A binding site built mostly from β-strands poses a mixed chemical problem: hydrophobic side chains lie beside polar ones and backbone groups, and a binder must cover the former while leaving the latter with hydrogen-bond partners. Here the target is a DUF1934 domain-containing protein from Bacillota, and the binder is a nanobody. All structures and effects on binding come from a computational model's assessment of the interface, not from measurement.

The target sequence is: MTQFIVLKDKISDQKIYEGEGTISFEGKEKKKIAFHDKQASYIYKLYKDHCEIISESEMKVCLSLYPCQKGAGTIETPFGVIDVTTQTQKYEISEYLIELAYTLSLQGDEQLFHFGLELIEKE

The starting nanobody is: EVQLVESGGGLVQPGRSLTLSCAASGFTSSILLMGWYRQAPGKQRELVAAILISVKMYADSVKGRFTISRDNAKNSIYLQMNSLRPEDTALYYCAAIVGLFGNFYWGQGTQVTVSS

Co-folded model of the target and the binder:
Amino acid sequence: MTQFIVLKDKISDQKIYEGEGTISFEGKEKKKIAFHDKQASYIYKLYKDHCEIISESEMKVCLSLYPCQKGAGTIETPFGVIDVTTQTQKYEISEYLIELAYTLSLQGDEQLFHFGLELIEKE
Amino acid sequence: EVQLVESGGGLVQPGRSLTLSCAASGFTSSILLMGWYRQAPGKQRELVAAILISVKMYADSVKGRFTISRDNAKNSIYLQMNSLRPEDTALYYCAAIVGLFGNFYWGQGTQVTVSS
Repeated sequence: MTQFIVLKDKISDQKIYEGEGTISFEGKEKKKIAFHDKQASYIYKLYKDHCEIISESEMKVCLSLYPCQKGAGTIETPFGVIDVTTQTQKYEISEYLIELAYTLSLQGDEQLFHFGLELIEKE
Repeated sequence: EVQLVESGGGLVQPGRSLTLSCAASGFTSSILLMGWYRQAPGKQRELVAAILISVKMYADSVKGRFTISRDNAKNSIYLQMNSLRPEDTALYYCAAIVGLFGNFYWGQGTQVTVSS
């Protein structure tokens, strides 16, 4: 099933992606949202108690995000695989909005990300 | 709205040094990776050096000769290129990967030519 989606960087207030996305379900408790442009592909996998974000371009990023505990991730680069940890600050998932704020931590340094993914009903 | 501006390229003799600079604007906080690619005539573009969060990475061909650094306050990166060789001749591009969503932003490139 396809749906119009908008991905927005909530820190900069910039639209990152606007267009079609593919919505699929694995039972009632797993939702997958996939979209791509010329440079990269993106997947949100929504589980009952956590989510996974997968992006693949020049790098492949796989993150696990939990609302109440630290998660993990990998960043596959041309120079090797880097392990990171995640810490979620905002975890809001509804039928029409996935809003996630989290830090990626690596070797004592960290960086904050904040994105909102809107699922727009087509009429 | 997003702009990457490179500078510092030029013509130098083998064994000399150059420093490349890249200033980024229109980004605020979601840049996952900043780095330098290069493309020599007739070759594929290759990643030369990059900073991911705080981790610096280098292609094997430039390890020990090139050093990448970042000024987070200015959203700028630099590439110190020492002991330059003719095979380092290429158009050098600054690049940024925004957040987890992989859109690349590119400058127009700065030419580095190493010859006698």

Numbering is sequential along each chain and follows no antibody scheme. At the start, the binder's CDR1 loop hydrogen-bonds to target Asp9 and Gln111, CDR2 lies against Ile75, Leu106 and Asp109, and CDR3 reaches a surface that includes Tyr42, Val61 and Phe115. Each variant is compared with the parent, meaning the best design up to that point.

What happens when L52Y/G99Y puts tyrosines into CDR2 and CDR3?

The pair is predicted to weaken binding, and the parent stays. Binder Tyr52 keeps the leucine's contact with target Ile75 and adds Ile82, Val84 and Leu106. Where binder Gly99 only grazes the target, Tyr99 meets its Val61, Leu63, Leu104 and Phe113 and hydrogen-bonds to Tyr102. Binder Ile53 and Ser54 lose some packing, so the rings may gain their contacts at the expense of the surrounding fit.

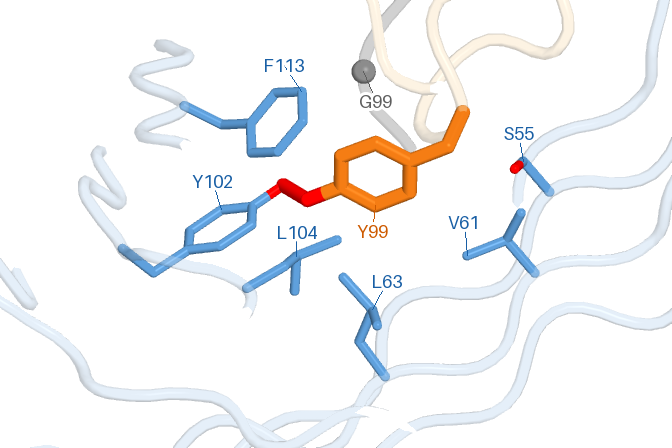
G99Y, with the old binder laid onto the new pose, shows the old residue in gray, the new in orange, and target residues including Val61, Tyr102 and Phe113 in blue. These views use one predicted model apiece and draw its polar contacts as dashes; a bond that most other predictions lack is treated as absent in the text.

How does a positive charge in CDR2, L52K, fare?

It is disfavored by the calculation. The lysine gives up target Ile75 to lie against Leu106 and hydrogen-bond to Gln111, and the nanobody shifts its pose. The new bond probably cannot repay the loss of a leucine from hydrophobic surroundings.

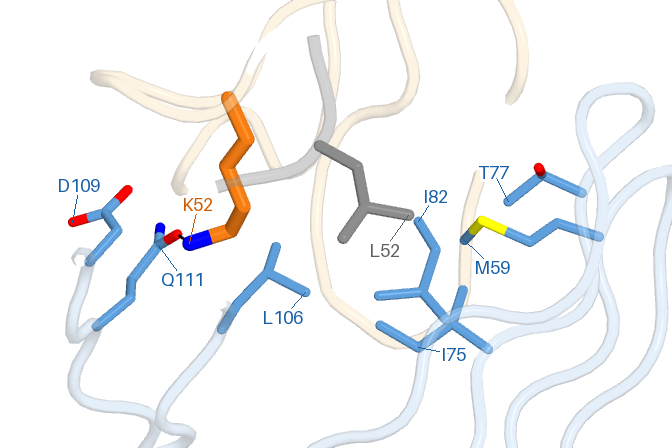
L52K is shown with target Ile75, Ile82, Leu106 and Gln111.

What does F101T do in CDR3?

This mutation is predicted to strengthen binding, and the variant becomes the parent. Binder Phe101 contacts target Leu7, Tyr42, Tyr44, Ile53 and Phe115, whereas the smaller threonine touches Leu7, Ile16 and Tyr42. Elsewhere, binder Phe27 reaches target Ile16, binder Ser30 reaches Phe115, and binder Glu1 gains a backbone hydrogen bond to Gln14. Removing the ring may let the rest of the nanobody settle, so a residue with extensive contacts is not necessarily the best fit.

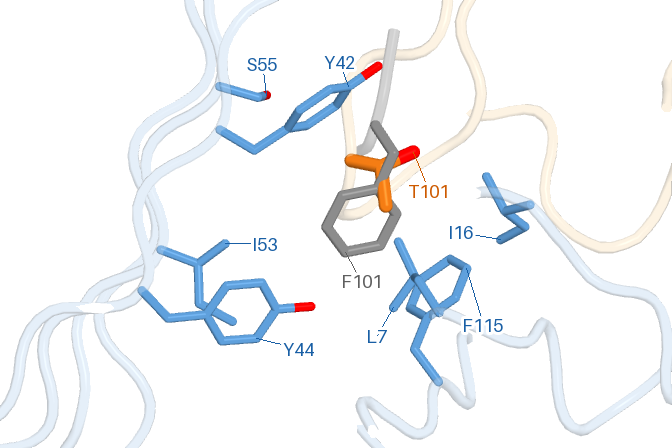
F101T is shown with target Leu7, Ile16, Tyr42 and Tyr44.

How does CDR1 respond to the aromatic pair S29Y/L32W?

The calculation disfavors it. Binder Tyr29 still touches target Ile11 but lacks the serine's backbone hydrogen bond to Gln111. Binder Trp32 adds target Val61 to the leucine's partners, now Ile75 and Phe113, while binder Phe27 comes away from Gln14 and Ile16. The added bulk plausibly displaces the loop, though neither mutation can be singled out.

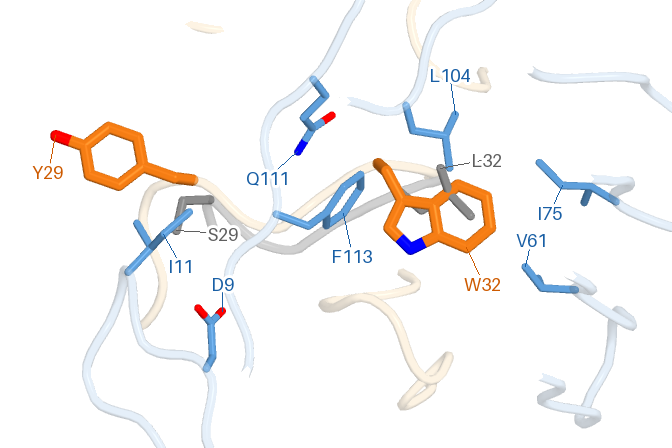
S29Y/L32W appears beside target Ile11, Val61, Ile75, Gln111 and Phe113.

And S30K, which places a lysine near target Asp9?

It is predicted to be deleterious. Binder Ser30 hydrogen-bonds to that aspartate and touches target Phe115, but the lysine rests against Gln111 and forms no salt bridge. Binder Ser29 takes over the bond to Asp9, and binder Phe27 loses its packing. A short hydroxyl side chain seems to suit this spacing better than a long cation.

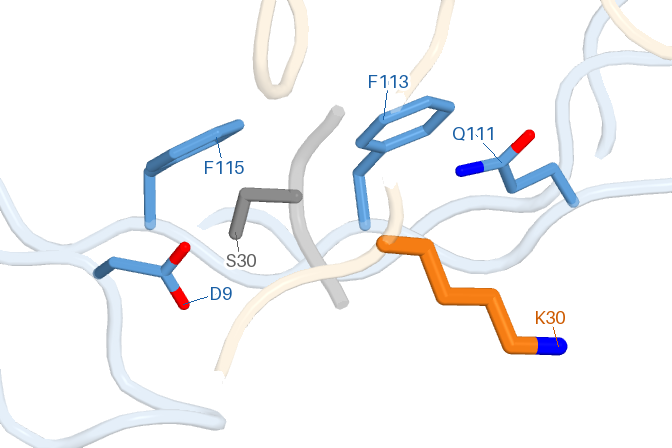
S30K is drawn with target Asp9, Gln111, Phe113 and Phe115.

What is the effect of F27Y/L33F in CDR1?

The variant is predicted to be neutral and is not carried forward. At binder position 27, tyrosine keeps target Gln14 and exchanges Ile16 for Ser12. At position 33, phenylalanine touches target Met59 just as leucine does. A few other contacts disappear, including the backbone hydrogen bond from binder Ser29 to target Gln111, with no clear net cost.

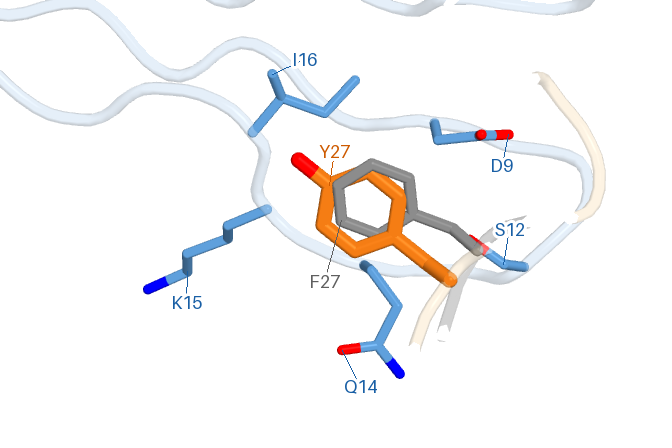
F27Y is shown near target Ser12, Gln14 and Ile16.

Where does I97L/G102S, in CDR3, stand against the parent?

It is favored by the calculation, and both mutations pass into the new parent. Binder Leu97 keeps the isoleucine's contact with target Met59. Binder Ser102 retains the glycine's backbone hydrogen bond to target Ser57 and also touches and hydrogen-bonds to Ser55, while binder Leu32 gains target Leu104. The benefit could come from the hydroxyl, the leucine's different branching, or both.

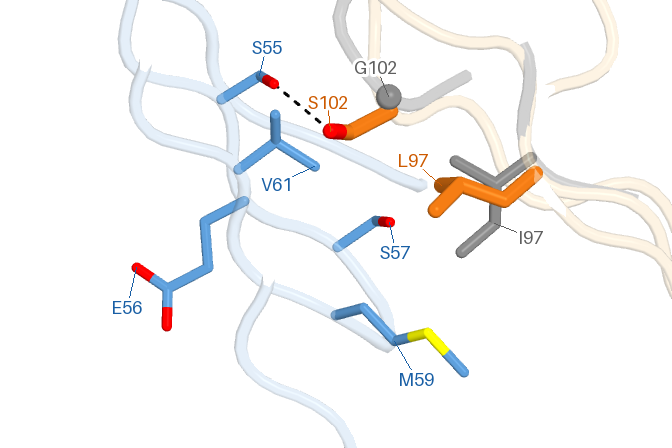
I97L/G102S appears with target Ser55, Ser57 and Met59.

What follows from enlarging side chains in CDR1 and CDR3 with L33W/S102L?

Binding is predicted to weaken. Binder Trp33 keeps target Met59 and adds Thr77, but binder Leu102 loses the serine's bonds to Ser55 and Ser57 and only brushes Ala40 and Tyr42. Leucine may be too large and nonpolar for the space beside those target serines, although the tryptophan could also contribute.

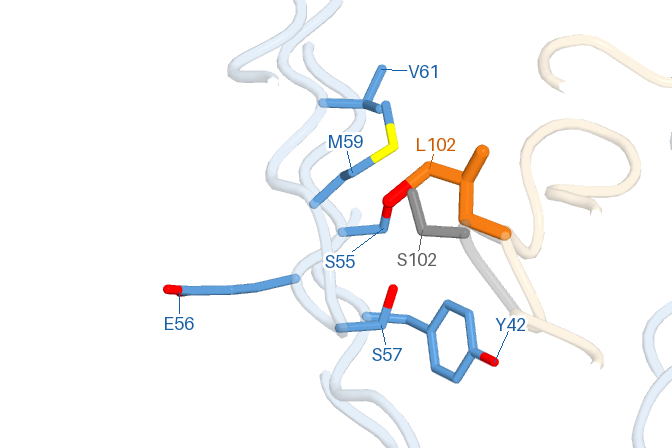
S102L is drawn with target Tyr42, Ser55 and Ser57.

How does L32I/L100K, an isomer swap in CDR1 with a charge in CDR3, compare?

It is strongly disfavored by the calculation. Binder Leu32 touches target Ile75, Leu104 and Phe113, of which isoleucine keeps only Phe113. Binder Lys100 stays against target Tyr44 and Phe115 and trades the target's Ile53 for Leu7. Poorer packing at position 32 and the cost of stripping water from a charge at position 100 are both plausible causes.

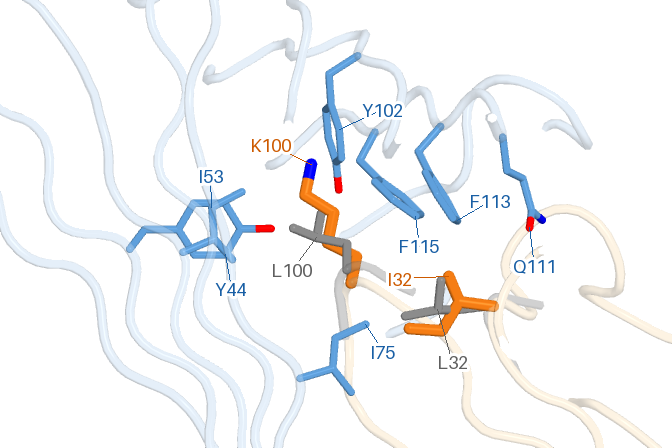
L32I/L100K is shown among target Tyr44, Ile75, Phe113 and Phe115.

What if the same positions take tryptophan, in L32W/L100W?

This pair is predicted to weaken binding substantially. Binder Trp32 exchanges target Leu104 for Val61, and binder Trp100 keeps the leucine's partners while adding target Ile54 and Ser55. Meanwhile binder Phe27 leaves target Gln14 and Ile16, and binder Leu97 leaves Met59. The large rings may prop other parts of the interface apart.

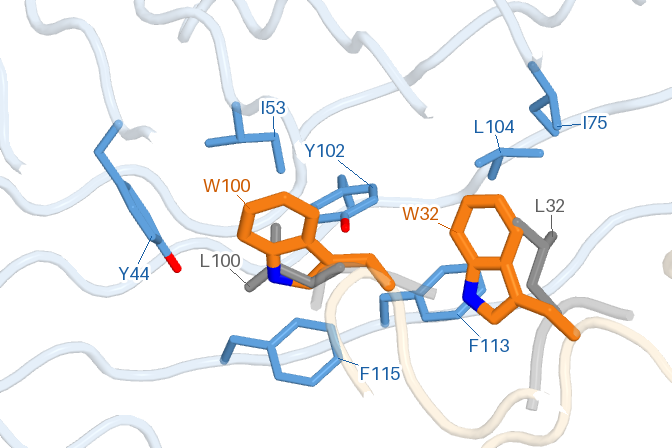
L32W/L100W is shown among target Tyr44, Ile75, Leu104 and Phe113.

What do the threonines of S102T/F104T do to CDR3?

Together they are predicted to be deleterious. Binder Thr102 touches target Ile16 and no longer bonds to Ser55 or Ser57, despite retaining a hydroxyl. Binder Thr104 keeps target Glu58 and gains a backbone hydrogen bond to Gln39, but loses the phenylalanine's contact with Met59. Branching close to the backbone may reshape the loop.

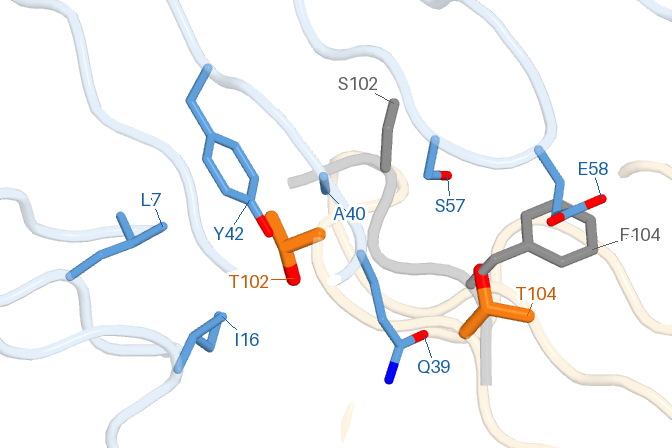
S102T/F104T appears with target Ile16, Gln39, Ser57 and Glu58.

What comes of adding a ring to CDR1 and removing one from CDR3, in L32F/F104M?

The calculation disfavors the exchange. Binder Phe32 holds target Ile75 and Phe113 but misses Leu104, and binder Met104 holds Glu58 but misses Met59. Binder Leu52 also loses target Ile82 and Leu106. Both replacements are hydrophobic, which suggests that shape matters here as well.

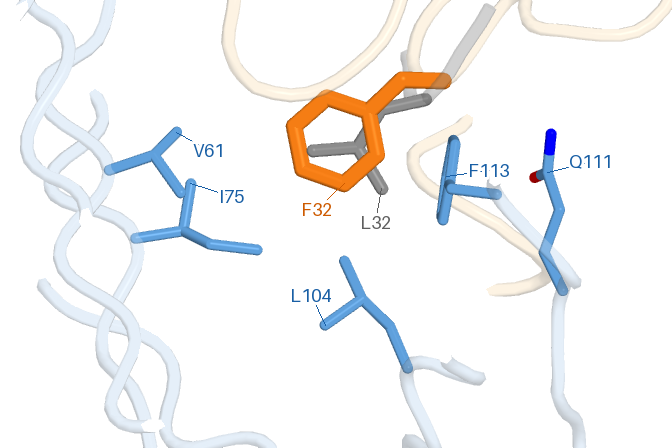
L32F is drawn beside target Ile75, Leu104 and Phe113.

How does the CDR3 pair L97F/N103K fare?

It is predicted to weaken binding. Binder Phe97 adds target Val61 to Met59. Binder Lys103 replaces the asparagine's hydrogen bond to target Tyr42 with one to the Ile16 backbone and a salt bridge to Asp37. However, binder Phe27, Leu32 and Leu52 each lose some hydrophobic packing, and these losses in the other loops may outweigh the local gains.

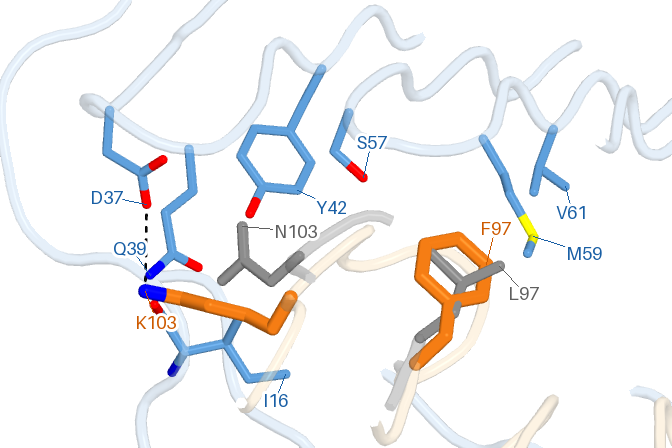
L97F/N103K is shown with target Ile16, Asp37, Met59 and Val61.

What about S30Y/L52R, spanning CDR1 and CDR2?

The variant is predicted to be highly deleterious. In the parent, binder Ser30 bonds to target Asp9, and binder Leu52 sits against Ile75, Ile82 and Leu106. The variant cannot be placed reliably on the target, so there are no new contacts to explain the result, though it agrees with the outcomes of S30K and L52K.

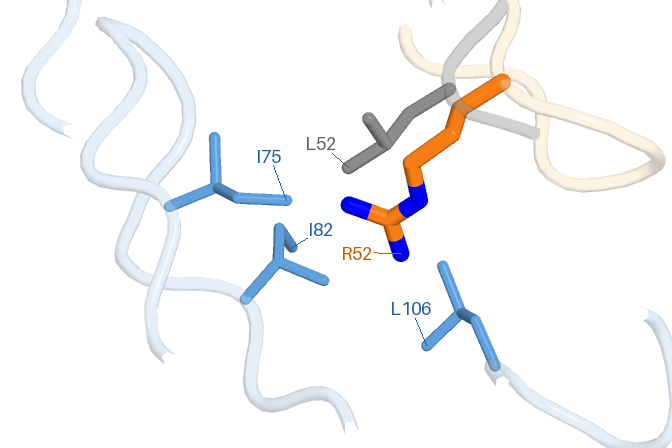
L52R, with the variant laid onto the parent's pose, is shown beside target Ile75, Ile82 and Leu106.

What happens when G99L/S102G replaces one CDR3 glycine and restores another?

The combination is predicted to be beneficial and becomes the parent. Binder Gly99 hardly reaches the target, whereas Leu99 nestles against its Val61, Leu63, Tyr102 and Phe113 and makes a backbone hydrogen bond to Tyr42. Binder Gly102 gives up target Ser55 but keeps the backbone bond to Ser57. Leucine may fill this hydrophobic patch with less disturbance than the earlier tyrosine, but each comes with a second mutation, so that remains an inference.

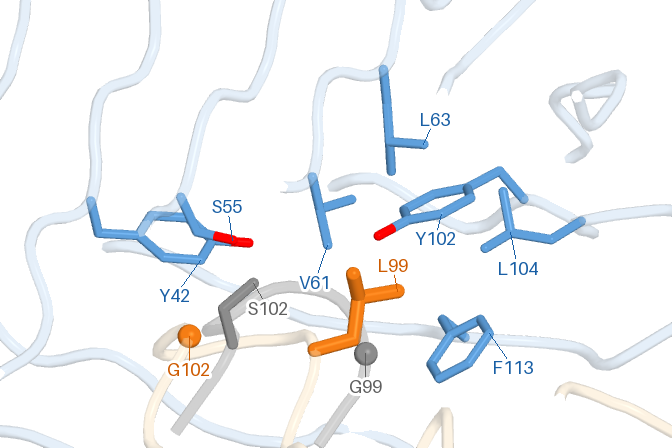
G99L/S102G appears with target Tyr42, Ser55, Val61, Leu63, Tyr102 and Phe113.

How does S54Y/G102T, in CDR2 and CDR3, compare with this parent?

The calculation strongly disfavors it. Binder Tyr54 still touches target Asp109 but loses the serine's hydrogen bond to it. Binder Thr102 leaves target Ser57 for Asp37 and a backbone bond to Tyr42, while binder Leu99 loses its own bond to that tyrosine. A lost polar anchor and a rearranged CDR3 may both contribute.

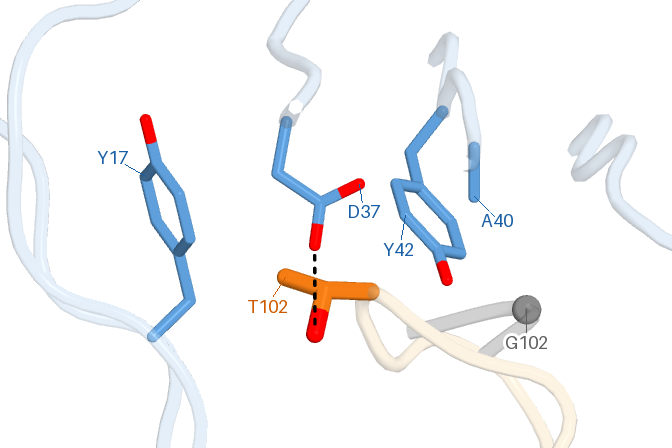
G102T, with the old binder laid onto the new pose, is shown near target Tyr17, Asp37, Ala40 and Tyr42.

What does L32R do on its own in CDR1?

It is predicted to weaken binding sharply, and the parent is retained. Binder Leu32 lies against target Ile75, Leu104 and Phe113, whereas arginine finds no stable partner. The neighboring binder Ile31 also loses its backbone hydrogen bond to target Gln111. This nonpolar patch presumably offers a charged group nothing to replace its surrounding water.

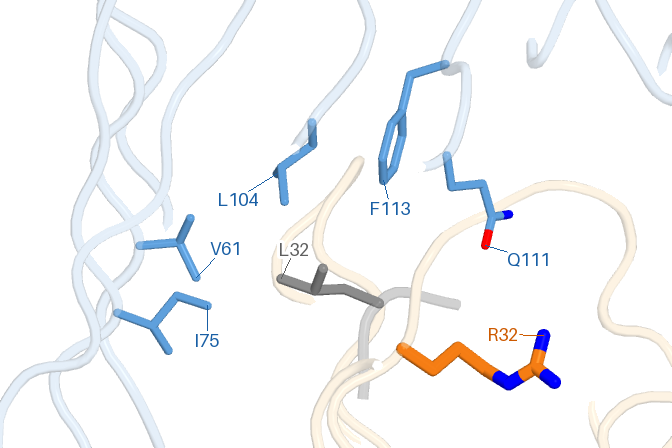
L32R is drawn with target Ile75, Leu104, Gln111 and Phe113.

Which design ranks best overall?

It is the one carrying I97L/G99L/F101T, which is predicted to bind far better than the start and has a confidently modelled interface.

Its sequence is: EVQLVESGGGLVQPGRSLTLSCAASGFTSSILLMGWYRQAPGKQRELVAAILISVKMYADSVKGRFTISRDNAKNSIYLQMNSLRPEDTALYYCAALVLLTGNFYWGQGTQVTVSS

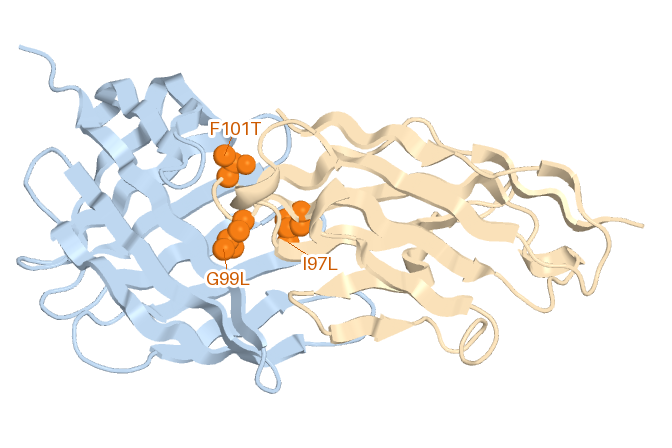
The whole complex shows the target in pale blue and the binder in pale orange, with the I97L/G99L/F101T side chains as orange spheres.

What, then, does this target want from a binder?

The predictions favor medium-sized aliphatic side chains over the hydrophobic strands. Binder Leu32 and Leu52 cover the region around target Ile75, Leu99 covers target Val61 and Leu63, and Leu100 meets target Ile16 and Phe115. Binder Leu33, Leu97 and Phe104 gather around target Met59. Small residues are favored alongside them: serines at binder positions 30 and 54 to bond with target Asp9 and Asp109, threonine over phenylalanine at binder position 101, and glycine or serine at 102.

Single mutations argue most directly against long, positively charged side chains at binder positions 30, 32 and 52. Paired mutations suggest also avoiding aromatic rings at 32, 52, 99 and 100, lysine at 100, and leucine or threonine at 102. A new contact is best judged together with what it displaces, since several variants that gain contacts locally lose them in another loop and are predicted to bind more weakly.